# Reading a Helical Binder Against a DNA-Binding Domain

The binder covered a largely greasy surface on a DNA binding domain-containing protein from Desulfobacterales. Isoleucine, leucine, valine and tryptophan side chains lined one end of it. A long helix crossed the middle, carrying lysines and glutamates beside its hydrophobic residues, and the chain's tail closed the other end with a leucine and a tyrosine. The binder was a 94-residue bundle of helices. Its structures and the outcomes below were all computed: none of these effects has been tested at the bench, and each is a model's prediction.

Target sequence: MSKTIQTGNIKDILENIIPISEAPEKISIAEKTLRNWRSQGIYPQLFIKLGGKVFVDLSELAKIVTLQKEEAVEKMKRLGLEY

Starting design, the first current lead: SFSLEDELYMNQFMLKFMDKDPEAFKKIMRRVQERRRRREAGEEIDEEEDEELQAAIDAFQSENNIPEEEANANLAEELDYFEAFEDALQEFAQ

Folding the sequences together gives this model.
Amino acid sequence: MSKTIQTGNIKDILENIIPISEAPEKISIAEKTLRNWRSQGIYPQLFIKLGGKVFVDLSELAKIVTLQKEEAVEKMKRLGLEY
Amino acid sequence: SFSLEDELYMNQFMLKFMDKDPEAFKKIMRRVQERRRRREAGEEIDEEEDEELQAAIDAFQSENNIPEEEANANLAEELDYFEAFEDALQEFAQ
């Protein structure tokens, strides 16, 4: 399911979302990859429907990458590796 | 650096490796970290160590039934992939 747009923060939303068709050029992710994720229900928080079009929320994407790195560092430290 | 799509897949891939065989992964990453440290210290490339490390990576992938389409990667690219992961984590932890 797509994320509901935050009311009252339109300027920040517009600065942090892009049309899914612009993703290859702007964030180096293939449009097909993103549409597959949306179809499969993977990372549903990334996708916003506006006027029948699909957009990608860049702030949510950044959170996903950050969480992956946090988990990786934590696991590496538990294995005894220095970070 | 590599693309955001590559980074997302790399992180997911390495997290799965850590879960599947954490002790084998730890041994590989200790050697990757030491390789990175020697490179940053300006030391010459130790080709014998690189060959042994690549063989350990290959053995780890074989023992853990890594999909064949992923196993078609160039051997040098596989070591570079592990090193790219380490570099990204070191930068993030800074």
């Amino acid at each position: 399911m797509s994320k509901t747009i935050q009311t009252g923060n339109i300027k920040d939303i517009l600065e942090n979302i892009i049309p899914i068709s612009e993703a290859p050029e702007k964030i180096s992710i293939a449009e097909k990859t993103l549409r597959n994720w949306r179809s499969q229900g993977i990372y549903p928080q990334l996708f916003i429907k506006l006027g029948g079009k699909v957009f990608v929320d860049l702030s949510e994407l950044a959170k996903i990458v950050t969480l992956q790195k946090e988990e990786a560092v934590e696991k590496m430290k538990r294995l005894g590796l220095e970070y | 650096s590599f693309s955001l799509e590559d980074e997302l897949y790399m992180n997911q891939f390495m997290l799965k490796f850590m879960d599947k065989d954490p002790e084998a992964f730890k041994k590989i990453m200790r050697r990757v970290q030491e390789r990175r440290r020697r490179r940053e210290a300006g030391e010459e490339i130790d080709e014998e160590e690189d060959e042994e490390l690549q063989a350990a990576i290959d053995a780890f992938q074989s023992e853990n039934n890594i999909p064949e389409e992923e196993a078609n990667a160039n051997l040098a690219e596989e070591l570079d992939y592990f090193e790219a992961f380490e570099d990204a984590l070191q930068e993030f932890a800074q």

## The start of helix 1 and the face of helix 4

The first mutant carried L4F, near the start of the binder's helix 1. Its modelled interface with the target was likely worse than that of the current lead. L4 had packed against the target's I27, I29 and L61. F4 kept I29 and L61, lost I27 and reached V65, while the binder's L8 lost its own contact with V65. The bulkier ring probably displaced good packing rather than adding to it. L4 was kept.

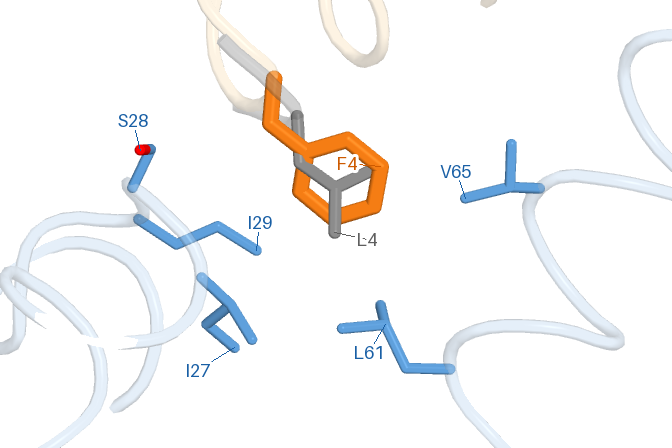
Close-up of L4F with target residues I27, S28, I29, L61 and V65 in blue, the old side chain in gray and the new one in orange. Here and below, any dashes link polar atoms that lie close in one sampled model; the discussion ignores those that don't recur across predictions.

Next came E86K, on helix 4. Here predicted binding to the target got far worse. E86 had packed against the target's Y83 and hydrogen-bonded to it. With K86 the model settled on no reliable placement, so no new contacts could be read. The swap reversed the side chain's charge, which may be what this spot did not tolerate. E86 stayed.

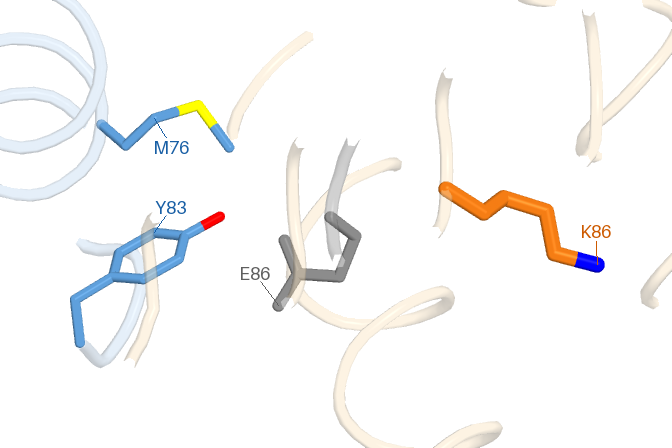
Close-up of E86K, laid onto the earlier design's pose, with target residues M76 and Y83.

The next mutant carried L89K, one turn further along helix 4. For this variant, predicted affinity fell far below that of the current lead. L89 had sat among the target's K69, A72, V73 and Y83. Again the mutant had no dependable pose. A charged side chain was probably a poor replacement for a greasy one here, with the target's K69 close by. The lead was unchanged.

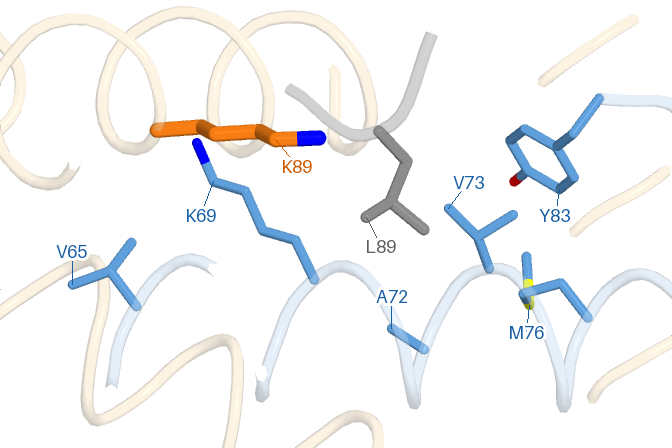
Close-up of L89K, laid onto the earlier design's pose, with target residues V65, K69, A72, V73, M76 and Y83.

The same position was then tested with L89F. Swapping it in gave what was predicted to be a weaker binder. F89 still touched V73 but gave up K69, A72 and Y83 for M76, L81 and E82. The binder's Q33 gained contacts with L81 and Y83, while its A93 lost Y83. Although phenylalanine is hydrophobic too, its larger ring probably did not fit the space leucine had filled. L89 remained.

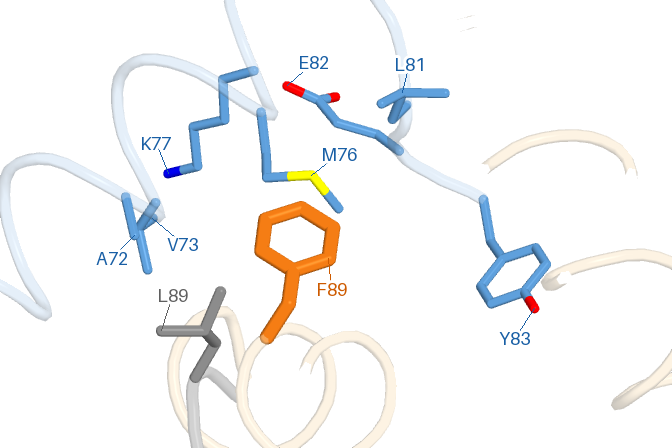
Close-up of L89F with target residues A72, V73, M76, K77, L81, E82 and Y83.

## Helix 1 over the tryptophan and valine patch

One mutant combined E5N and L8V on helix 1 with R30V on helix 2. Its modelled interface was likely far worse than that of the current lead. E5 had packed on the target's I29 and T33, and its side chain had hydrogen-bonded to T33 and to the backbone of A30. L8 had packed on W37 and V65, and R30 on L81. The mutant's placement was too uncertain to show what replaced these contacts, and the three mutations could not be told apart. None was kept.

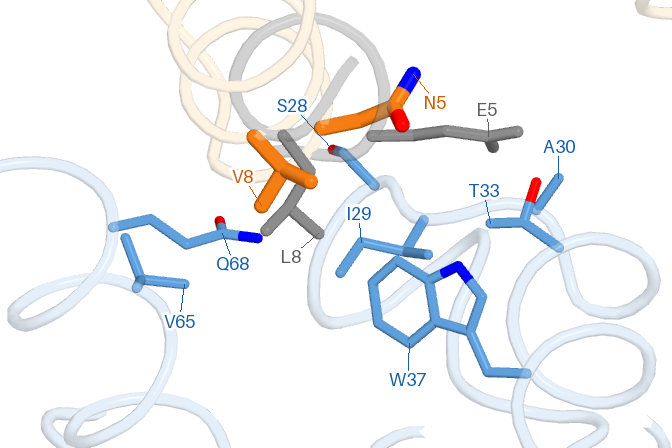
Close-up of E5N and L8V with target residues S28, I29, A30, T33, W37, V65 and Q68.

Position 8 was then changed alone, with L8M. Predicted binding to the target got better. L8 had packed on W37 and V65, and its backbone had hydrogen-bonded to Q68. M8 touched W37, Y43, L61 and V65, although this model no longer showed the backbone bond, and A93 lost Y83. The longer, still hydrophobic side chain probably covered more of the greasy patch. L8M became part of the lead.

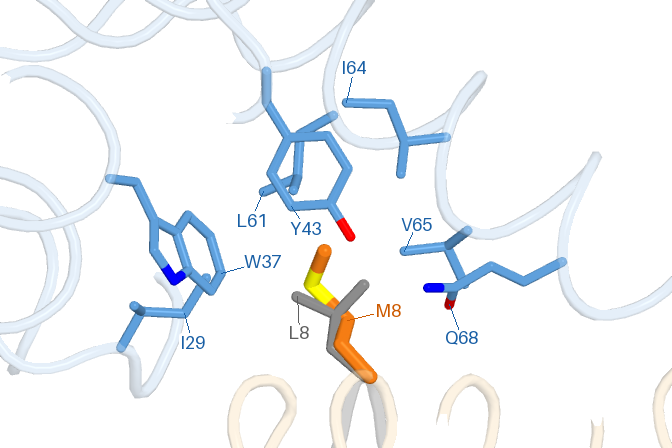
Close-up of L8M with target residues I29, W37, Y43, L61, I64, V65 and Q68.

Three mutations followed together: Y9K and N11Y on helix 1, and Q61I on helix 3. For this variant, predicted affinity rose above that of the current lead. Y9 had made no steady contact in that lead, and K9 only grazed T33. Position 61 touched nothing on the target before or after. N11 had packed on Q68 and hydrogen-bonded to it, whereas Y11 packed on Q68, K69 and A72. The tyrosine made the clearest new contacts, but this mutant alone could not assign the credit. All three mutations were carried forward.

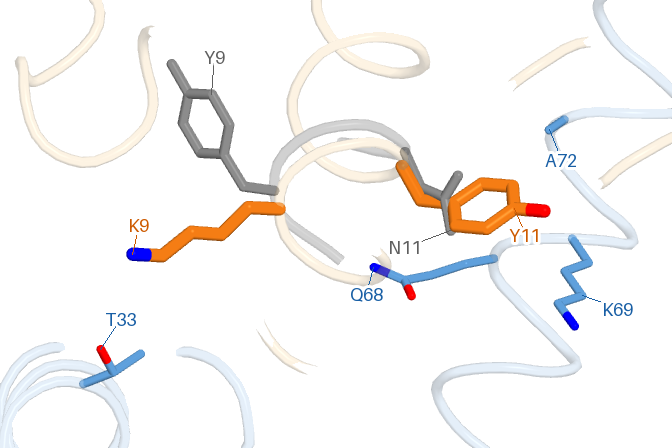
Close-up of N11Y and Y9K with target residues T33, Q68, K69 and A72.

## Around the target's tail

The next mutant carried E86L, facing Y83 on the target's tail. Swapped in, it left a binder predicted to bind much like the current lead. E86 had packed on Y83, and so did L86. Elsewhere, K26 gained a contact with L79 and M29 lost one with M76. Losing the negative charge seemed tolerable, which suggests that the trouble with E86K lay more in the positive charge it brought. E86 was retained.

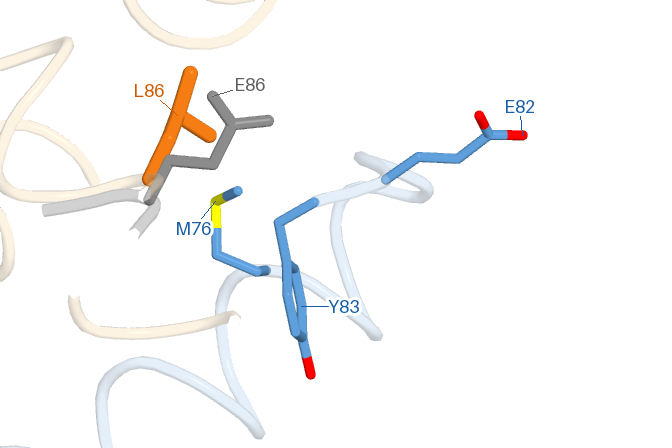
Close-up of E86L with target residues M76, E82 and Y83.

R38K changed a helix 2 residue lying away from the target. Its modelled interface was likely equal to that of the current lead. Neither R38 nor K38 made a steady contact, and both side chains are positively charged, so little change was to be expected. The one recorded difference was a lost contact between M29 and M76. R38 stayed in the lead.

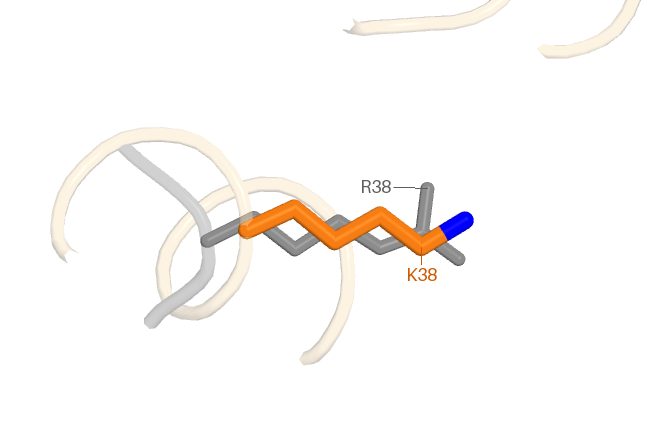
Close-up of R38K, with no target residue close enough to be drawn.

Another mutant combined E5K and K9M on helix 1 with L89I on helix 4. Predicted binding got far worse. E5 had hydrogen-bonded to T33 and to the backbone of A30, and K5 kept only packing on S28 and I29. M9 made no steady contact. I89 kept A72 and lost Y83, though it touched V73 and M76. The salt bridge between the binder's E7 and the target's K69 also disappeared. Reversing the charge at position 5 may have contributed, but the mutations were not separated. The lead did not change.

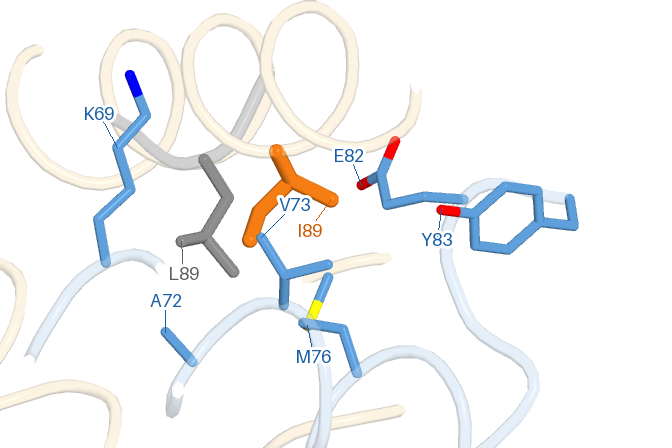
Close-up of L89I with target residues K69, A72, V73, M76, E82 and Y83.

## The middle of helix 1 and its neighbors

Q12M replaced a polar residue in helix 1. For this variant, predicted affinity stayed level with the current lead. Q12 had hydrogen-bonded to the target's Y43, while M12 packed on W37 instead. One polar contact had been traded for one hydrophobic contact, and the two may roughly have balanced. Q12 was kept.

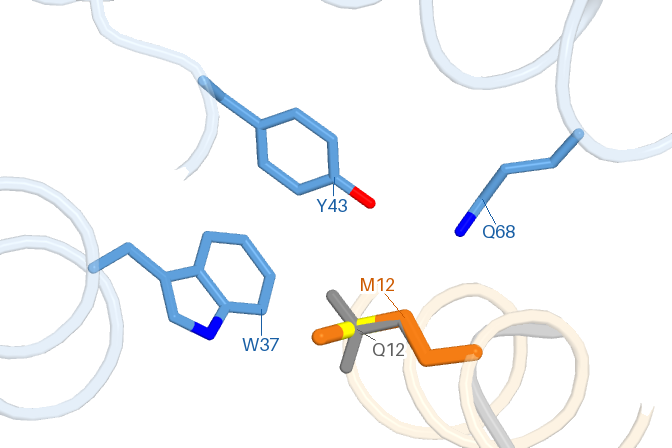
Close-up of Q12M with target residues W37, Y43 and Q68.

A88S, on helix 4, made a small side chain slightly larger and polar. Swapping it in gave a binder predicted to be stronger. A88 had made no steady contact, and S88 only just reached K69. The side chain of K26 also regained a hydrogen bond to the backbone of L79. These changes were too slight to explain the gain with any confidence. A88S joined the lead.

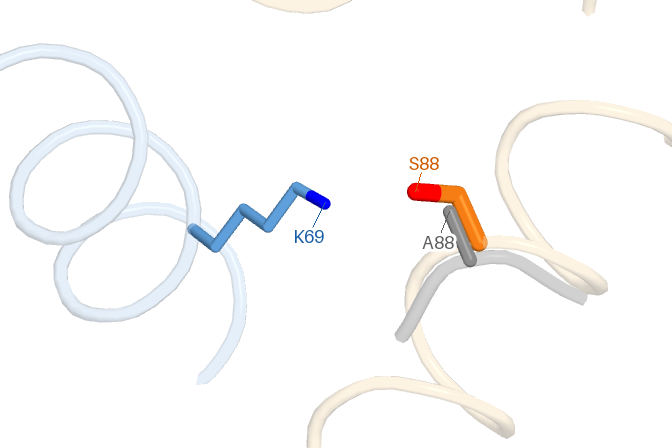
Close-up of A88S with target residue K69.

D19T on helix 1, F25V on helix 2 and E86K on helix 4 were tested as a set. The modelled interface was likely far worse than that of the current lead. D19 had formed a salt bridge with K75, F25 had packed on M76, L79 and L81, and E86 had packed on Y83. No trustworthy pose emerged for the mutant. E86K had already done badly alone, in the starting design, so this result said little about the other two. All three were dropped.

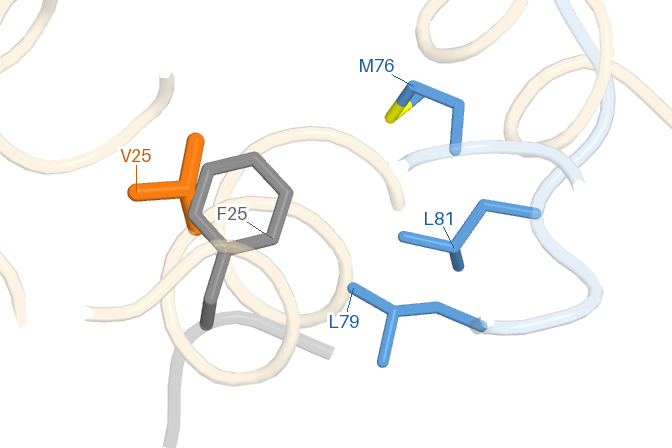
Close-up of F25V, laid onto the earlier design's pose, with target residues M76, L79 and L81.

## Greasy, charged and aromatic contacts on helix 1

M8N returned to the patch around W37. Predicted binding got worse. In the lead, M8 had packed on W37, L61 and V65, and its backbone had hydrogen-bonded to Q68. N8 kept only W37. Contacts made by L15 and K26 thinned out as well. A shorter, polar side chain probably suited this hydrophobic patch poorly. M8 stayed.

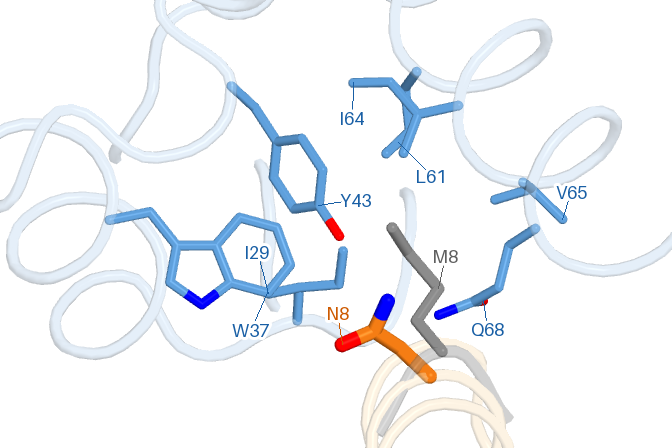
Close-up of M8N with target residues I29, W37, Y43, L61, I64, V65 and Q68.

D19N removed a charge while barely changing the side chain's size. For this variant, predicted affinity fell far below that of the current lead. D19 had made a salt bridge with the target's K75, although it also lay near the like-charged E71. N19 still hydrogen-bonded to K75, but without the attraction between opposite charges, which was probably the main loss. D19 was retained.

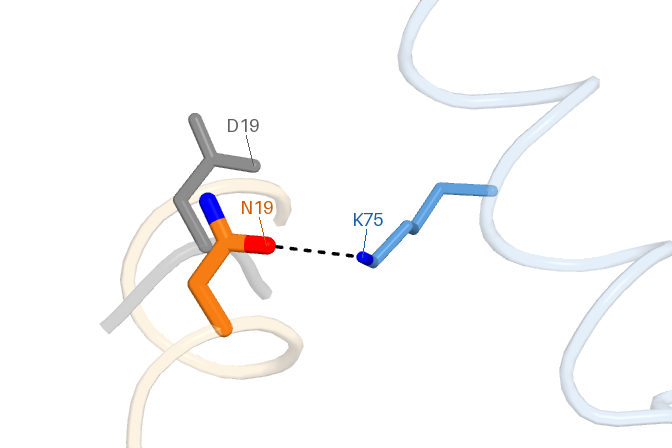
Close-up of D19N with target residue K75.

Y11N undid one of the three mutations that had entered the lead together. Swapping it in gave a binder predicted to be weaker. Y11 had packed on Q68, K69 and A72. N11 touched only Q68, by packing and a hydrogen bond. K26, Q33 and E86 gained contacts near the tail, but these did not make up the difference. The larger aromatic surface was probably worth more than the small polar group, so Y11 had its own support. It stayed.

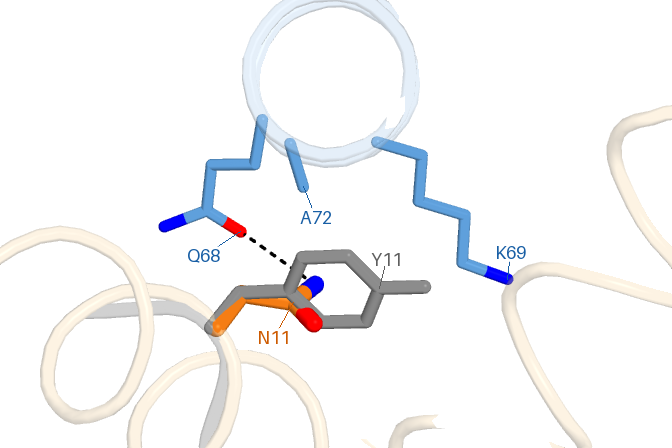
Close-up of Y11N with target residues Q68, K69 and A72.

## Changes spread across several helices

One mutant combined L4I and E5L on helix 1 with F25N on helix 2. Its modelled interface was likely far worse than that of the current lead. L4 had packed on I29, E5 had held T33 and the backbone of A30 through hydrogen bonds, and F25 had packed on M76, L79 and L81. The mutant's pose was unreliable. E5L gave up a polar group and F25N a hydrophobic one, and either loss could have mattered. The lead stood.

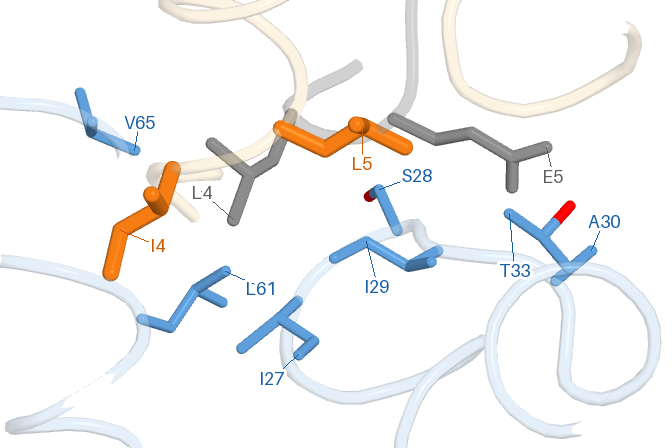
Close-up of E5L and L4I with target residues I27, S28, I29, A30, T33, L61 and V65.

K9D on helix 1, R30K on helix 2 and F85H on helix 4 were also tried together. Predicted binding got far worse, and the binder shifted on the target. K30 still packed on L81, as R30 had. K9 had only grazed T33 and W37, and D9 touched nothing steadily. F85 had packed on A72 and M76, and H85 lost both. That loss of hydrophobic packing was the plainest local change, but it could not be isolated. None of the three was adopted.

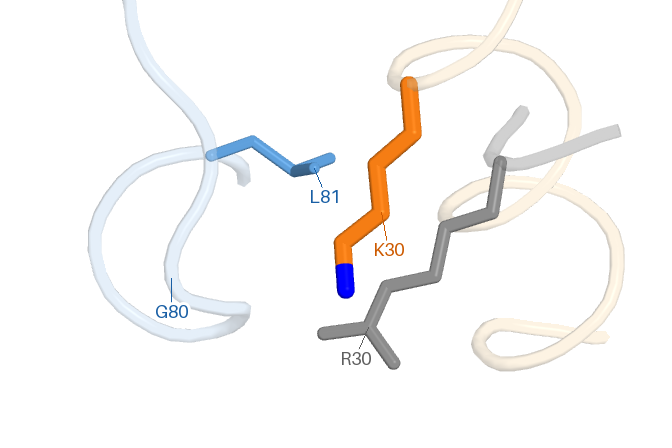
Close-up of R30K with target residues G80 and L81.

E5D on helix 1, P22L on helix 2 and E86Q on helix 4 formed another set. For this variant, predicted affinity fell far below that of the current lead. E5 had made its usual hydrogen bonds to T33 and the backbone of A30, P22 had only brushed L79, and E86 had packed on Y83. The mutant's pose could not be trusted. Aspartate keeps the charge on a shorter side chain, which may have reached less well, but the blame could not be divided. The lead was left as it was.

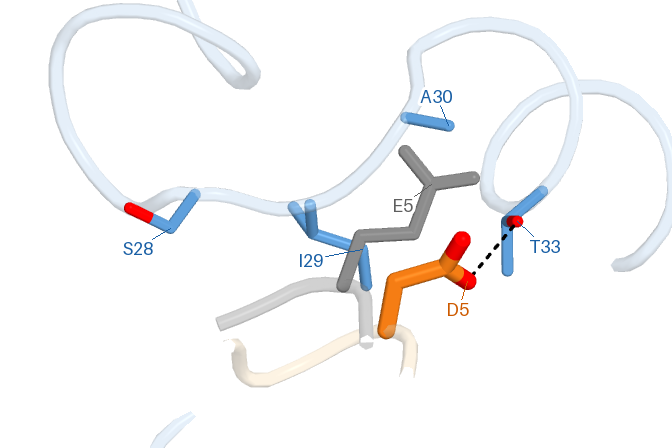
Close-up of E5D with target residues S28, I29, A30 and T33.

## What this target wants from a binder

The best design overall carried L8M, Y9K, N11Y, Q61I and A88S, and was predicted to bind far better than the starting design.

Final design: SFSLEDEMKMYQFMLKFMDKDPEAFKKIMRRVQERRRRREAGEEIDEEEDEELQAAIDAFISENNIPEEEANANLAEELDYFEAFEDSLQEFAQ

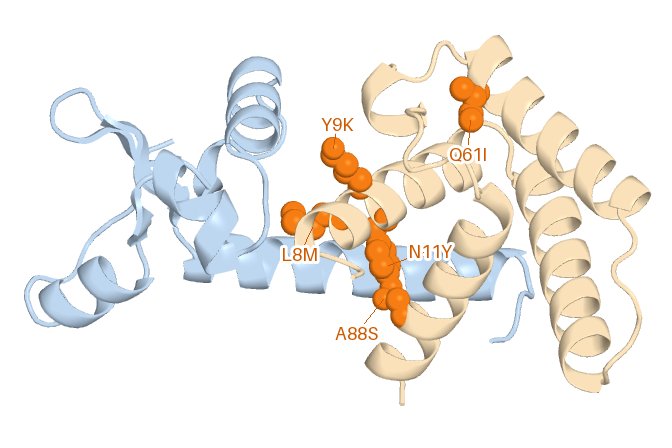
The whole final complex, with the target in pale blue, the binder in pale orange, and the side chains that differ from the start as orange spheres.

The predictions favored a hydrophobic helix 1 face against I29, W37, L61 and V65. Leucine did better than phenylalanine at position 4. At position 8, methionine did better than leucine and asparagine did worse. Position 11 favored tyrosine, whose ring lay over Q68, K69 and A72.

Charge mattered where it met its opposite. The predictions strongly favored aspartate at position 19, facing K75. Glutamate at position 5, bonded to T33 and the backbone of A30, looked valuable: every mutant that changed it fared far worse, though always with other mutations present.

On helix 4, position 89 favored leucine. Lysine was far worse and phenylalanine worse, while isoleucine was tested only in company. Beside Y83, position 86 accepted glutamate or leucine, but lysine was best avoided. F25 and F85 filled hydrophobic contacts around M76, and polar replacements there appeared only in poor combinations, so their importance is likely but unproven.

Some positions were forgiving. Glutamine and methionine were predicted to be equivalent at position 12, as were arginine and lysine at position 38. Serine helped at position 88 for reasons the contacts left unclear, and the separate effects of K9 and I61 remained unknown. Overall, the predictions favored well-fitted hydrophobic side chains over the greasy patch, negative charge opposite K75, and no lysine at positions 86 or 89.